# Tuning an antibody Fv against a Post-SET domain-containing protein

The target was a Post-SET domain-containing protein from an Actinomycetes bacterium.

Target sequence: MTGRDEKPKPAERDLLSEVNAHVHAAARRFQGVEPEPDHWEFTCECGAPDCREAVSLTLAEYEAQRAAGQPVVAPGHRRHA

Starting Fv, numbered sequentially along each chain: VH: DVQLQESGPGLVKPSQSLSLTCSVTGYSITDVGHWNWIRQFPGNKLEWMGYILFIGWTNYNPSLKNRVSITRDTSKNQFFLKLNSVTAEDTARYYCTRLGPGGRYWGQGTLVTVSA VL: DIVMTQSQKFMSTSVGDRVSITCKASQNIRSVLAWYQQKPGQSPKLLIYSASNRHTGVPDRFTGSGSGTDFTLTINNMKSEDLADYFCQQSYVTPKTFGAGTKLELK

Predicted complex (target, then binder):
């Protein structure tokens, strides 16, 4: 992962979180159409410049991450403080 | 009812670029979703090539990163595949798809043959 | 990349049999696995999502099970229309990857 040591910019981290909020809001509109829990694809919030990784979570898992104040990140990725 | 339909040339010469269009009806490509290209080789092997996200961001299979691009025209509700520098090994049936919850849809696929 | 292995390329079966098709992931993918059925001349059709959930309209003789690295698609009371190729696919991480497929054939 060349060049991924750089600290992510705050505006980019906020944008990623907003993209995932749009996924969550849209997914709520499908509630009741697919009654079984499924994995929605969220965007990794690590903030690395080249990261466009998907993060597969159920809506409950995403909501738990938000409630805990934790970022949605791909396996092995970390969000910088 | 949501439908995806691939179109484009069925024959491409080696070293040229393969260009395909996916036309989507019944669902806006700017609504939540990942809009994928997947190809199936002779012998049935399936390979995910990449996607364009509903906000326009792309993610490509690293094995194809330098040759593949996926773009879209939201006013026509279409997204596109371009694969550069093709060889006979790129001969496959190419599918456009929406995968995941909120509706999983596959086009019928279009055969692209790379031959001199 | 996560390698998805379907160790049986072909399986011979008879109408009425119970058939189990296996898929092994090279890394833990939790339950983020789909099963597809493909008949000649057709695109793949989703059978099972999230390892064990049947897609709408899929008969209940199709059952998905497993988590982590080991997954199974089971067909109870095999019918002639179930003769097809079956693929597993992980969406836990990119690149999304597929198994090489298992073809069901009549004995």

All structures and binding changes here were computed rather than measured.

## Mutant 1

Taken as a set, heavy-chain His34→Phe and Trp57→Leu with light-chain Tyr49→Lys and Thr94→Ser were predicted to bind more tightly than the starting design, and became the baseline.

Phe34 extended histidine's packing against target Glu41 to Phe42 and Thr43, while the positive Lys49 added a salt bridge to target Asp38. Leu57 kept target Arg52 but gave up tryptophan's wider hydrophobic contacts, and Ser94 rested against target Glu53 where threonine had hydrogen-bonded. No single mutation could take the credit.

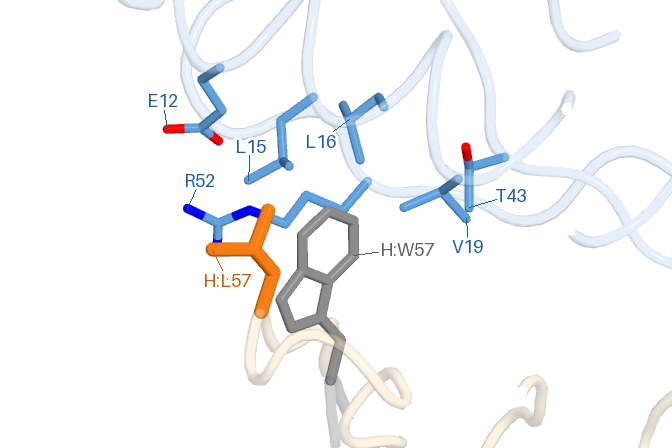
Heavy-chain Trp57→Leu near target Leu15, Leu16 and Arg52, with the old side chain gray, the new one orange and target residues blue. The close-ups each come from a single predicted structure, whose polar contacts are dashed; a bond that most other predictions lack is treated as absent in the text.

## Mutant 2

With heavy-chain Phe54→Trp and light-chain Arg30→Leu, Ser50→Arg and Ser94→Gly, the antibody was expected to bind far worse than the baseline.

Trp54 additionally reached target Val23, but the light chain paid. Leu30 lost the salt bridge to target Glu61, Arg50 lost serine's hydrogen bond to the target's His39 backbone, and Gly94 let go of target Glu53. Those losses probably outweighed the extra packing.

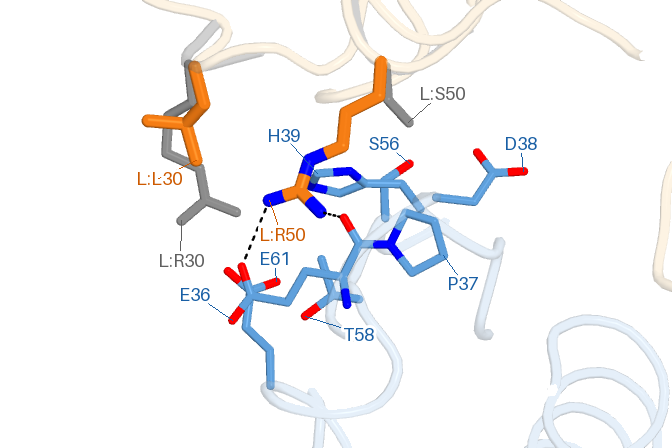
Light-chain Ser50→Arg and Arg30→Leu with target Asp38, His39 and Glu61.

## Mutant 3

Ser91→Ile and Tyr92→Phe on the light chain sent predicted binding down from the baseline.

Position 91 kept its backbone hydrogen bond to target Ser56, and the ring at 92 still lay against target Pro75. Both mutations removed a hydroxyl, but the contacts did not explain the decline.

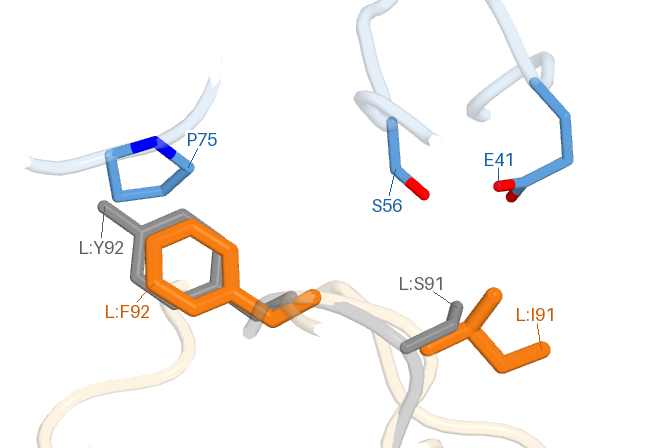
Light-chain Ser91→Ile and Tyr92→Phe beside target Glu41, Ser56 and Pro75.

## Mutant 4

Our model estimated that heavy-chain Phe54→Met and Pro101→Leu with light-chain Arg30→Ile and Lys49→Asp greatly diminished binding.

The complex could not be placed reliably, leaving only the old contacts as clues. Pro101 had nestled among target Val23, Ala26, Ala27 and Trp40, where leucine may not fit. Arg30 and Lys49 had paired with target Glu61 and Asp38, and aspartate at 49 would likely repel its former partner.

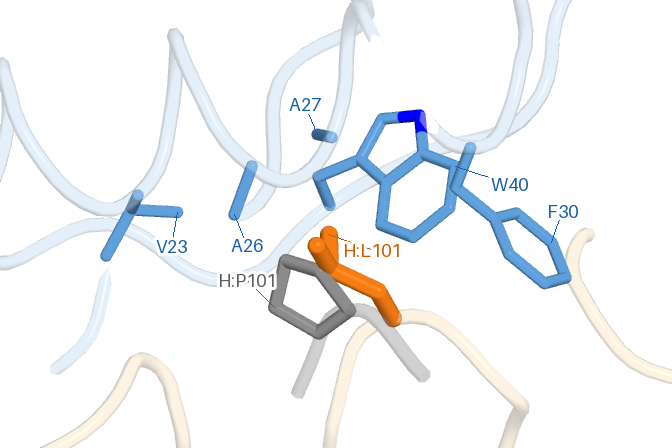
Heavy-chain Pro101→Leu, overlaid on the baseline pose, with target Val23, Ala26, Ala27 and Trp40.

## Mutant 5

Taken together, heavy-chain Phe34→Tyr and Ile55→Val with light-chain Arg30→His and Val93→Pro were predicted to bind less tightly than the baseline.

Tyr34 gained hydrogen bonds along target Glu41 to Thr43. However, the shorter Val55 no longer reached target Leu15, His30 lost target Glu61, and Pro93 came away from target Pro75. The new bonds apparently did not compensate.

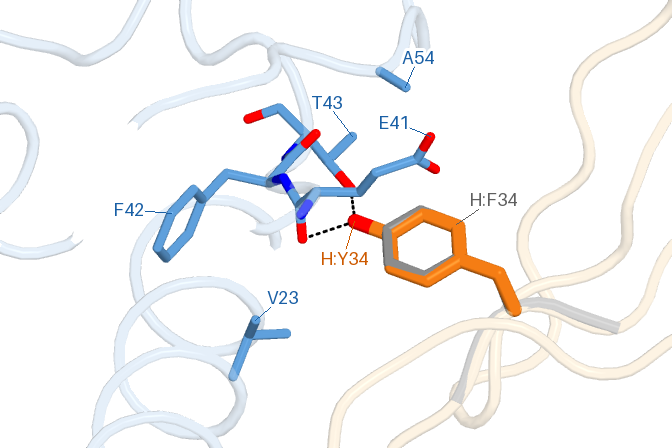
Heavy-chain Phe34→Tyr beside target Glu41, Phe42 and Thr43.

## Mutant 6

Given heavy-chain Val32→Met, Leu99→Tyr and Pro101→Val plus light-chain Val32→Glu, the antibody was expected to bind far worse.

No trustworthy pose emerged. Heavy-chain Val32 and Pro101 had sat against the target helix around Val23, and light-chain Val32 against target His39 and Ser56. Extra bulk, or another negative charge facing an acidic surface, may have spoiled the fit.

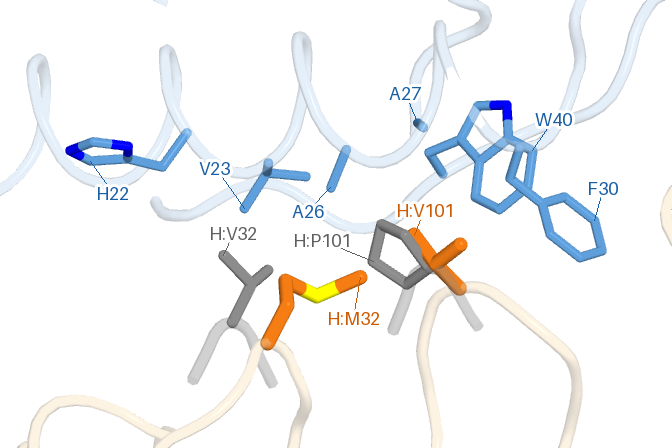
Heavy-chain Pro101→Val and Val32→Met with target His22, Val23, Ala26 and Trp40.

## Mutant 7

Phe34→Val, Thr58→Arg, Leu99→Tyr and Gly102→Pro on the heavy chain brought predicted binding sharply down.

The small Val34 retained only target Glu41, and position 58 lost its backbone hydrogen bond to target Arg52. Tyr99 merely grazed target Glu41, as leucine had. Pro102 gained packing against target Phe30, but heavy-chain Leu53 and Ile55 lost contacts, suggesting a looser fit overall.

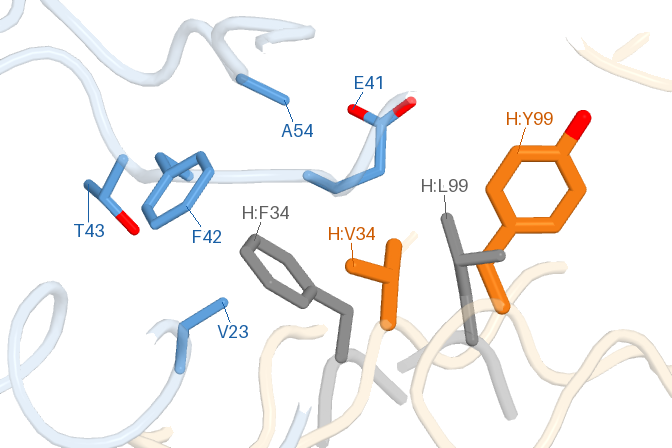
Heavy-chain Phe34→Val and Leu99→Tyr near target Glu41, Phe42 and Thr43.

## Mutant 8

Our model estimated that heavy-chain Leu57→Trp and Leu99→Pro with light-chain Ser31→Asn and Lys49→Tyr diminished binding.

Trp57 regained target Leu15 and Leu16, Asn31 hydrogen-bonded to target His39, and Pro99 stayed peripheral. Tyr49 traded the salt bridge with target Asp38 for a bond to the Glu36 backbone, while heavy-chain Arg104 picked up that bridge. Light-chain Ser50 and Asn53 lost hydrogen bonds, which may have tipped the balance.

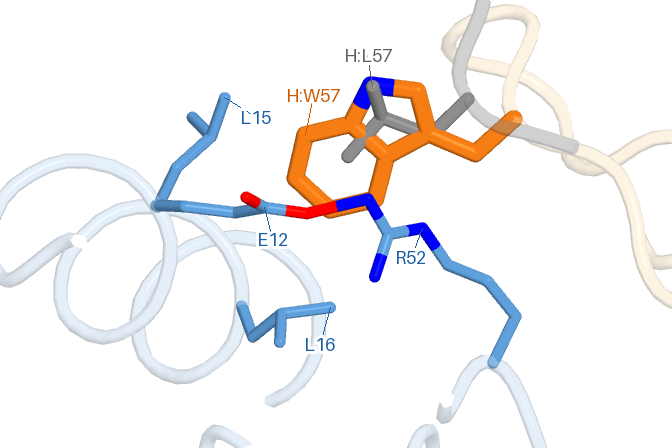
Heavy-chain Leu57→Trp with target Glu12, Leu15, Leu16 and Arg52.

## Mutant 9

As a group, heavy-chain Phe54→Ile, Leu57→Gln and Gly102→Glu with light-chain Ser50→Tyr were predicted to bind much less tightly than the baseline.

The modelled arrangement was too uncertain to read. Previously, Phe54 had covered target Val19 and His22, and Ser50 had hydrogen-bonded to target His39. Removing the ring or crowding serine's site could have hurt, as could the added negative charge.

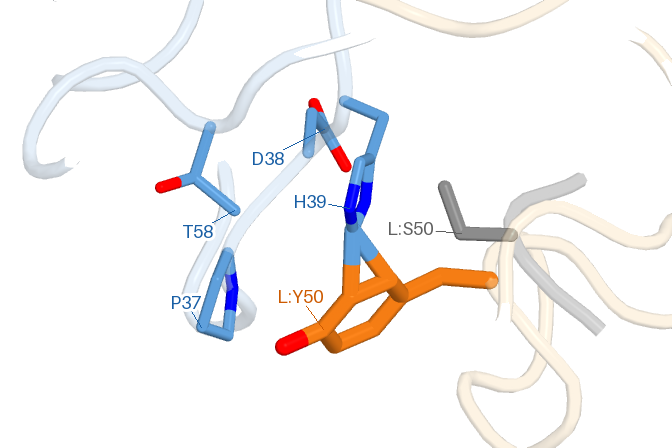
Light-chain Ser50→Tyr near target Pro37, Asp38 and His39.

## Mutant 10

With the reversions heavy-chain Leu57→Trp and light-chain Ser94→Thr, the antibody was expected to bind worse.

Tryptophan again reached target Leu15 and Leu16, but Thr94 only brushed target Glu53 and Ala54, and heavy-chain Phe34 exchanged target Phe42 for Ala54. This suggested that Leu57, Ser94 or both were useful, and that covering more hydrophobic surface does not guarantee a gain.

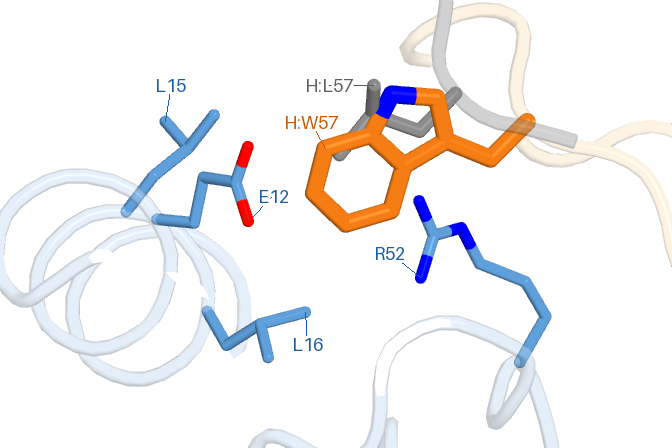
Heavy-chain Leu57→Trp beside target Leu15, Leu16 and Arg52.

## Mutant 11

Asn53→Arg and Ser94→Arg on the light chain pushed predicted binding far below the baseline.

Both formed salt bridges, Arg53 with target Glu36 and Asp38, and Arg94 with target Glu41. Meanwhile, heavy-chain Phe34 lost target Phe42 and Thr43, and heavy-chain Tyr51 lost its bond to the target's Arg52 backbone. The long Arg94 may have intruded on the heavy chain's patch despite its complementary charge.

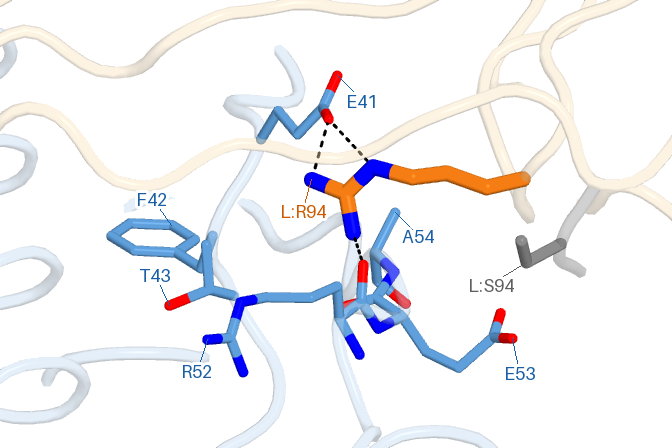
Light-chain Ser94→Arg among target Glu41, Arg52, Glu53 and Ala54.

## Mutant 12

Our model estimated that heavy-chain Leu53→Met, Phe54→Tyr and Gly103→Gln with light-chain Arg30→Lys boosted binding, and all were carried into the new baseline.

Tyr54 preserved the ring's packing against target Val19 and His22 and added a hydrogen bond to that histidine. Flexible Met53 reached target Leu16 and Arg52 instead of Thr43, and Gln103 skimmed target Phe30. Heavy-chain Phe34 shifted its contacts toward target Val23. Lys30 lost the bridge to target Glu61, so that bridge appeared dispensable, perhaps offset by a better hold on the helix.

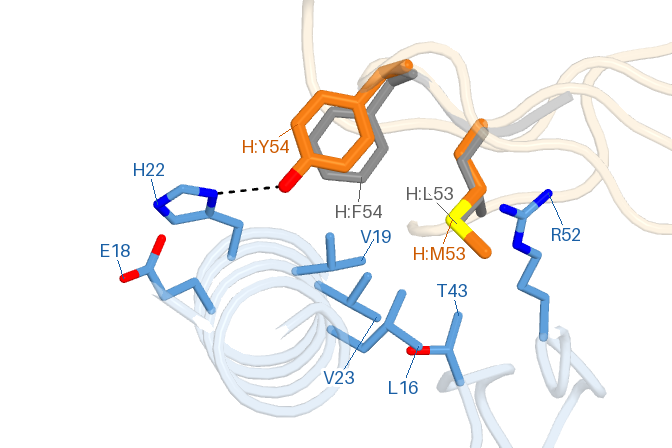
Heavy-chain Phe54→Tyr and Leu53→Met with target Leu16, Val19, His22 and Arg52.

## Mutant 13

Once heavy-chain Phe34→Lys, Thr58→Ile, Pro101→Glu and Gly102→Arg were made, the antibody was expected to bind far worse than the new baseline.

It adopted a different pose. Phe34 and Pro101 had both touched target Val23; now Lys34 paired with target Asp38, and Glu101 sat near the like-charged target Glu36. Ile58 lost the bond to target Arg52, and Arg102 found no lasting partner. Charged side chains probably suited the hydrophobic helix face poorly.

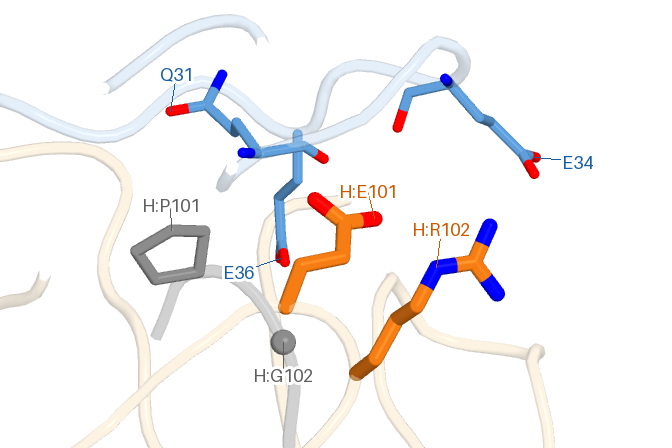
Heavy-chain Pro101→Glu and Gly102→Arg, with the old binder overlaid on the new pose, near target Gln31, Glu34 and Glu36.

## Mutant 14

Heavy-chain Tyr51→Trp and Asn59→His with light-chain Lys49→Tyr and Ser50→Asn drove predicted binding steeply down.

His59 preserved asparagine's hydrogen bond to the target's Arg52 backbone, but Trp51 lost tyrosine's. Tyr49 again ceded the salt bridge with target Asp38 to heavy-chain Arg104, and Asn50 lost the bond to the target's His39 backbone. Larger residues seemingly disturbed these closely fitted polar contacts.

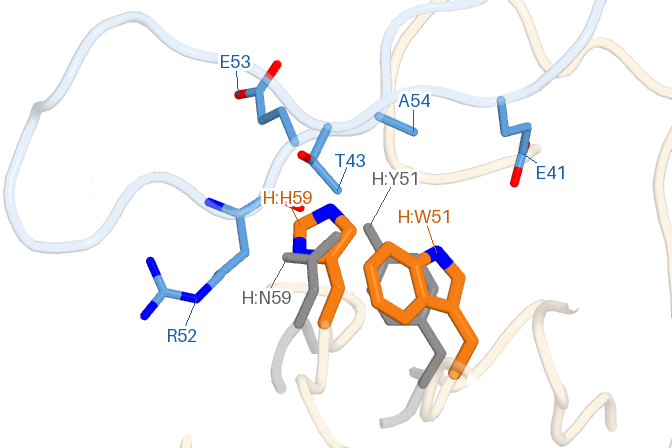
Heavy-chain Asn59→His and Tyr51→Trp beside target Glu41, Arg52 and Glu53.

## Mutant 15

By our model's estimate, heavy-chain Leu99→Pro with light-chain Ser91→Thr improved binding, making this the baseline.

Thr91 kept the backbone hydrogen bond to target Ser56 and added another through its side chain, something the similarly branched isoleucine of mutant 3 could not offer. Pro99 only lightly touched target Trp40, though it may have stiffened its loop. Either mutation could have supplied the gain.

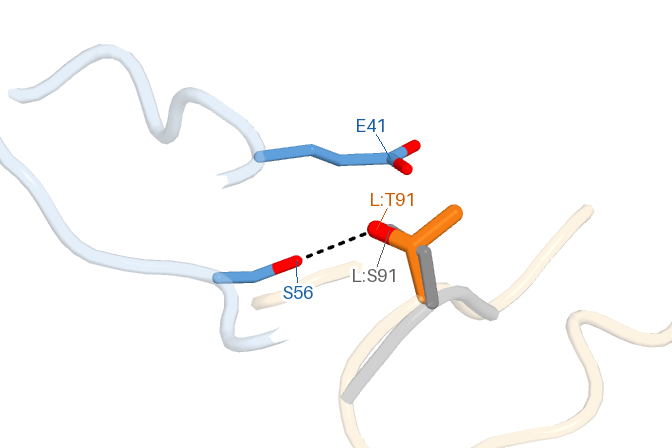
Light-chain Ser91→Thr with target Glu41 and Ser56.

## Mutant 16

Taken together, heavy-chain Tyr51→Leu and light-chain Ser50→Glu, Ser94→Leu and Lys96→Arg were predicted to bind far less tightly than the baseline.

Glu50 still hydrogen-bonded to target His39 but sat close to Asp38, a likely source of repulsion. Leu51 lost contact, Leu94 moved from target Glu53 to Ala54, and Arg96 kept the bridge to target Glu41. Heavy-chain Pro101 also slipped off target Val23 and Ala26.

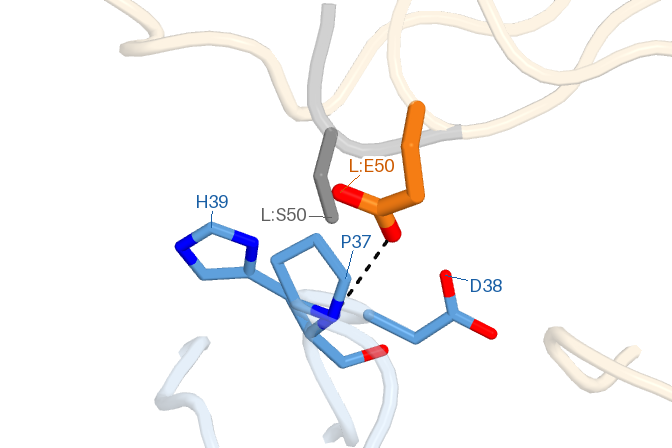
Light-chain Ser50→Glu near target Pro37, Asp38 and His39.

## What this target wants

The best design was mutant 15, which also carried the mutations of mutants 1 and 12. It had a confidently modelled interface and was predicted to bind far better than the start.

Final sequence: VH: DVQLQESGPGLVKPSQSLSLTCSVTGYSITDVGFWNWIRQFPGNKLEWMGYIMYIGLTNYNPSLKNRVSITRDTSKNQFFLKLNSVTAEDTARYYCTRPGPGQRYWGQGTLVTVSA VL: DIVMTQSQKFMSTSVGDRVSITCKASQNIKSVLAWYQQKPGQSPKLLIKSASNRHTGVPDRFTGSGSGTDFTLTINNMKSEDLADYFCQQTYVSPKTFGAGTKLELK

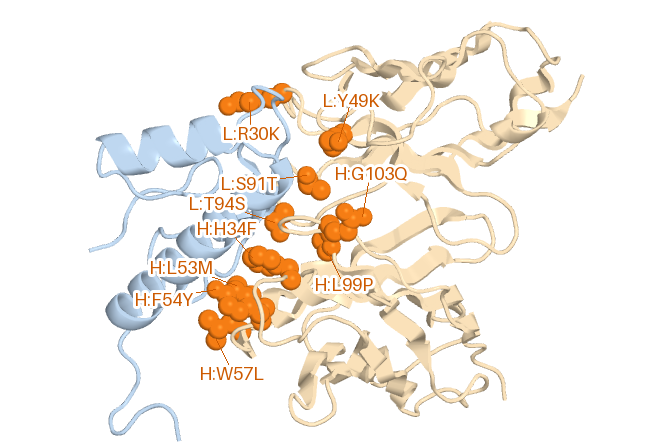
The final complex, with the target pale blue, the binder pale orange and side chains that differ from the start as orange spheres.

Against the target helix, the predictions favored a largely hydrophobic heavy-chain surface: compact Val32 and Pro101, aromatic Phe34, Met53 and Ile55, and Tyr54 with its hydroxyl for target His22. Around target Arg52, they favored heavy-chain Leu57 and the hydrogen bonds of Thr58 and Asn59.

On the light chain, they favored lysines at 49 and 96 for target Asp38 and Glu41, and small hydroxyl-bearing residues at 50, 91 and 94 for target His39, Ser56 and Glu53. Light-chain Tyr92 and Val93 covered target Pro75.

Designs fared worse in the predictions when they replaced heavy-chain Pro101, enlarged light-chain Ser50 or Ser94, or put acidic residues near target Glu36 and Asp38. Those mutations always came with others, so they are warnings rather than isolated causes. Overall, the predictions favored modest additions that preserved the existing fit.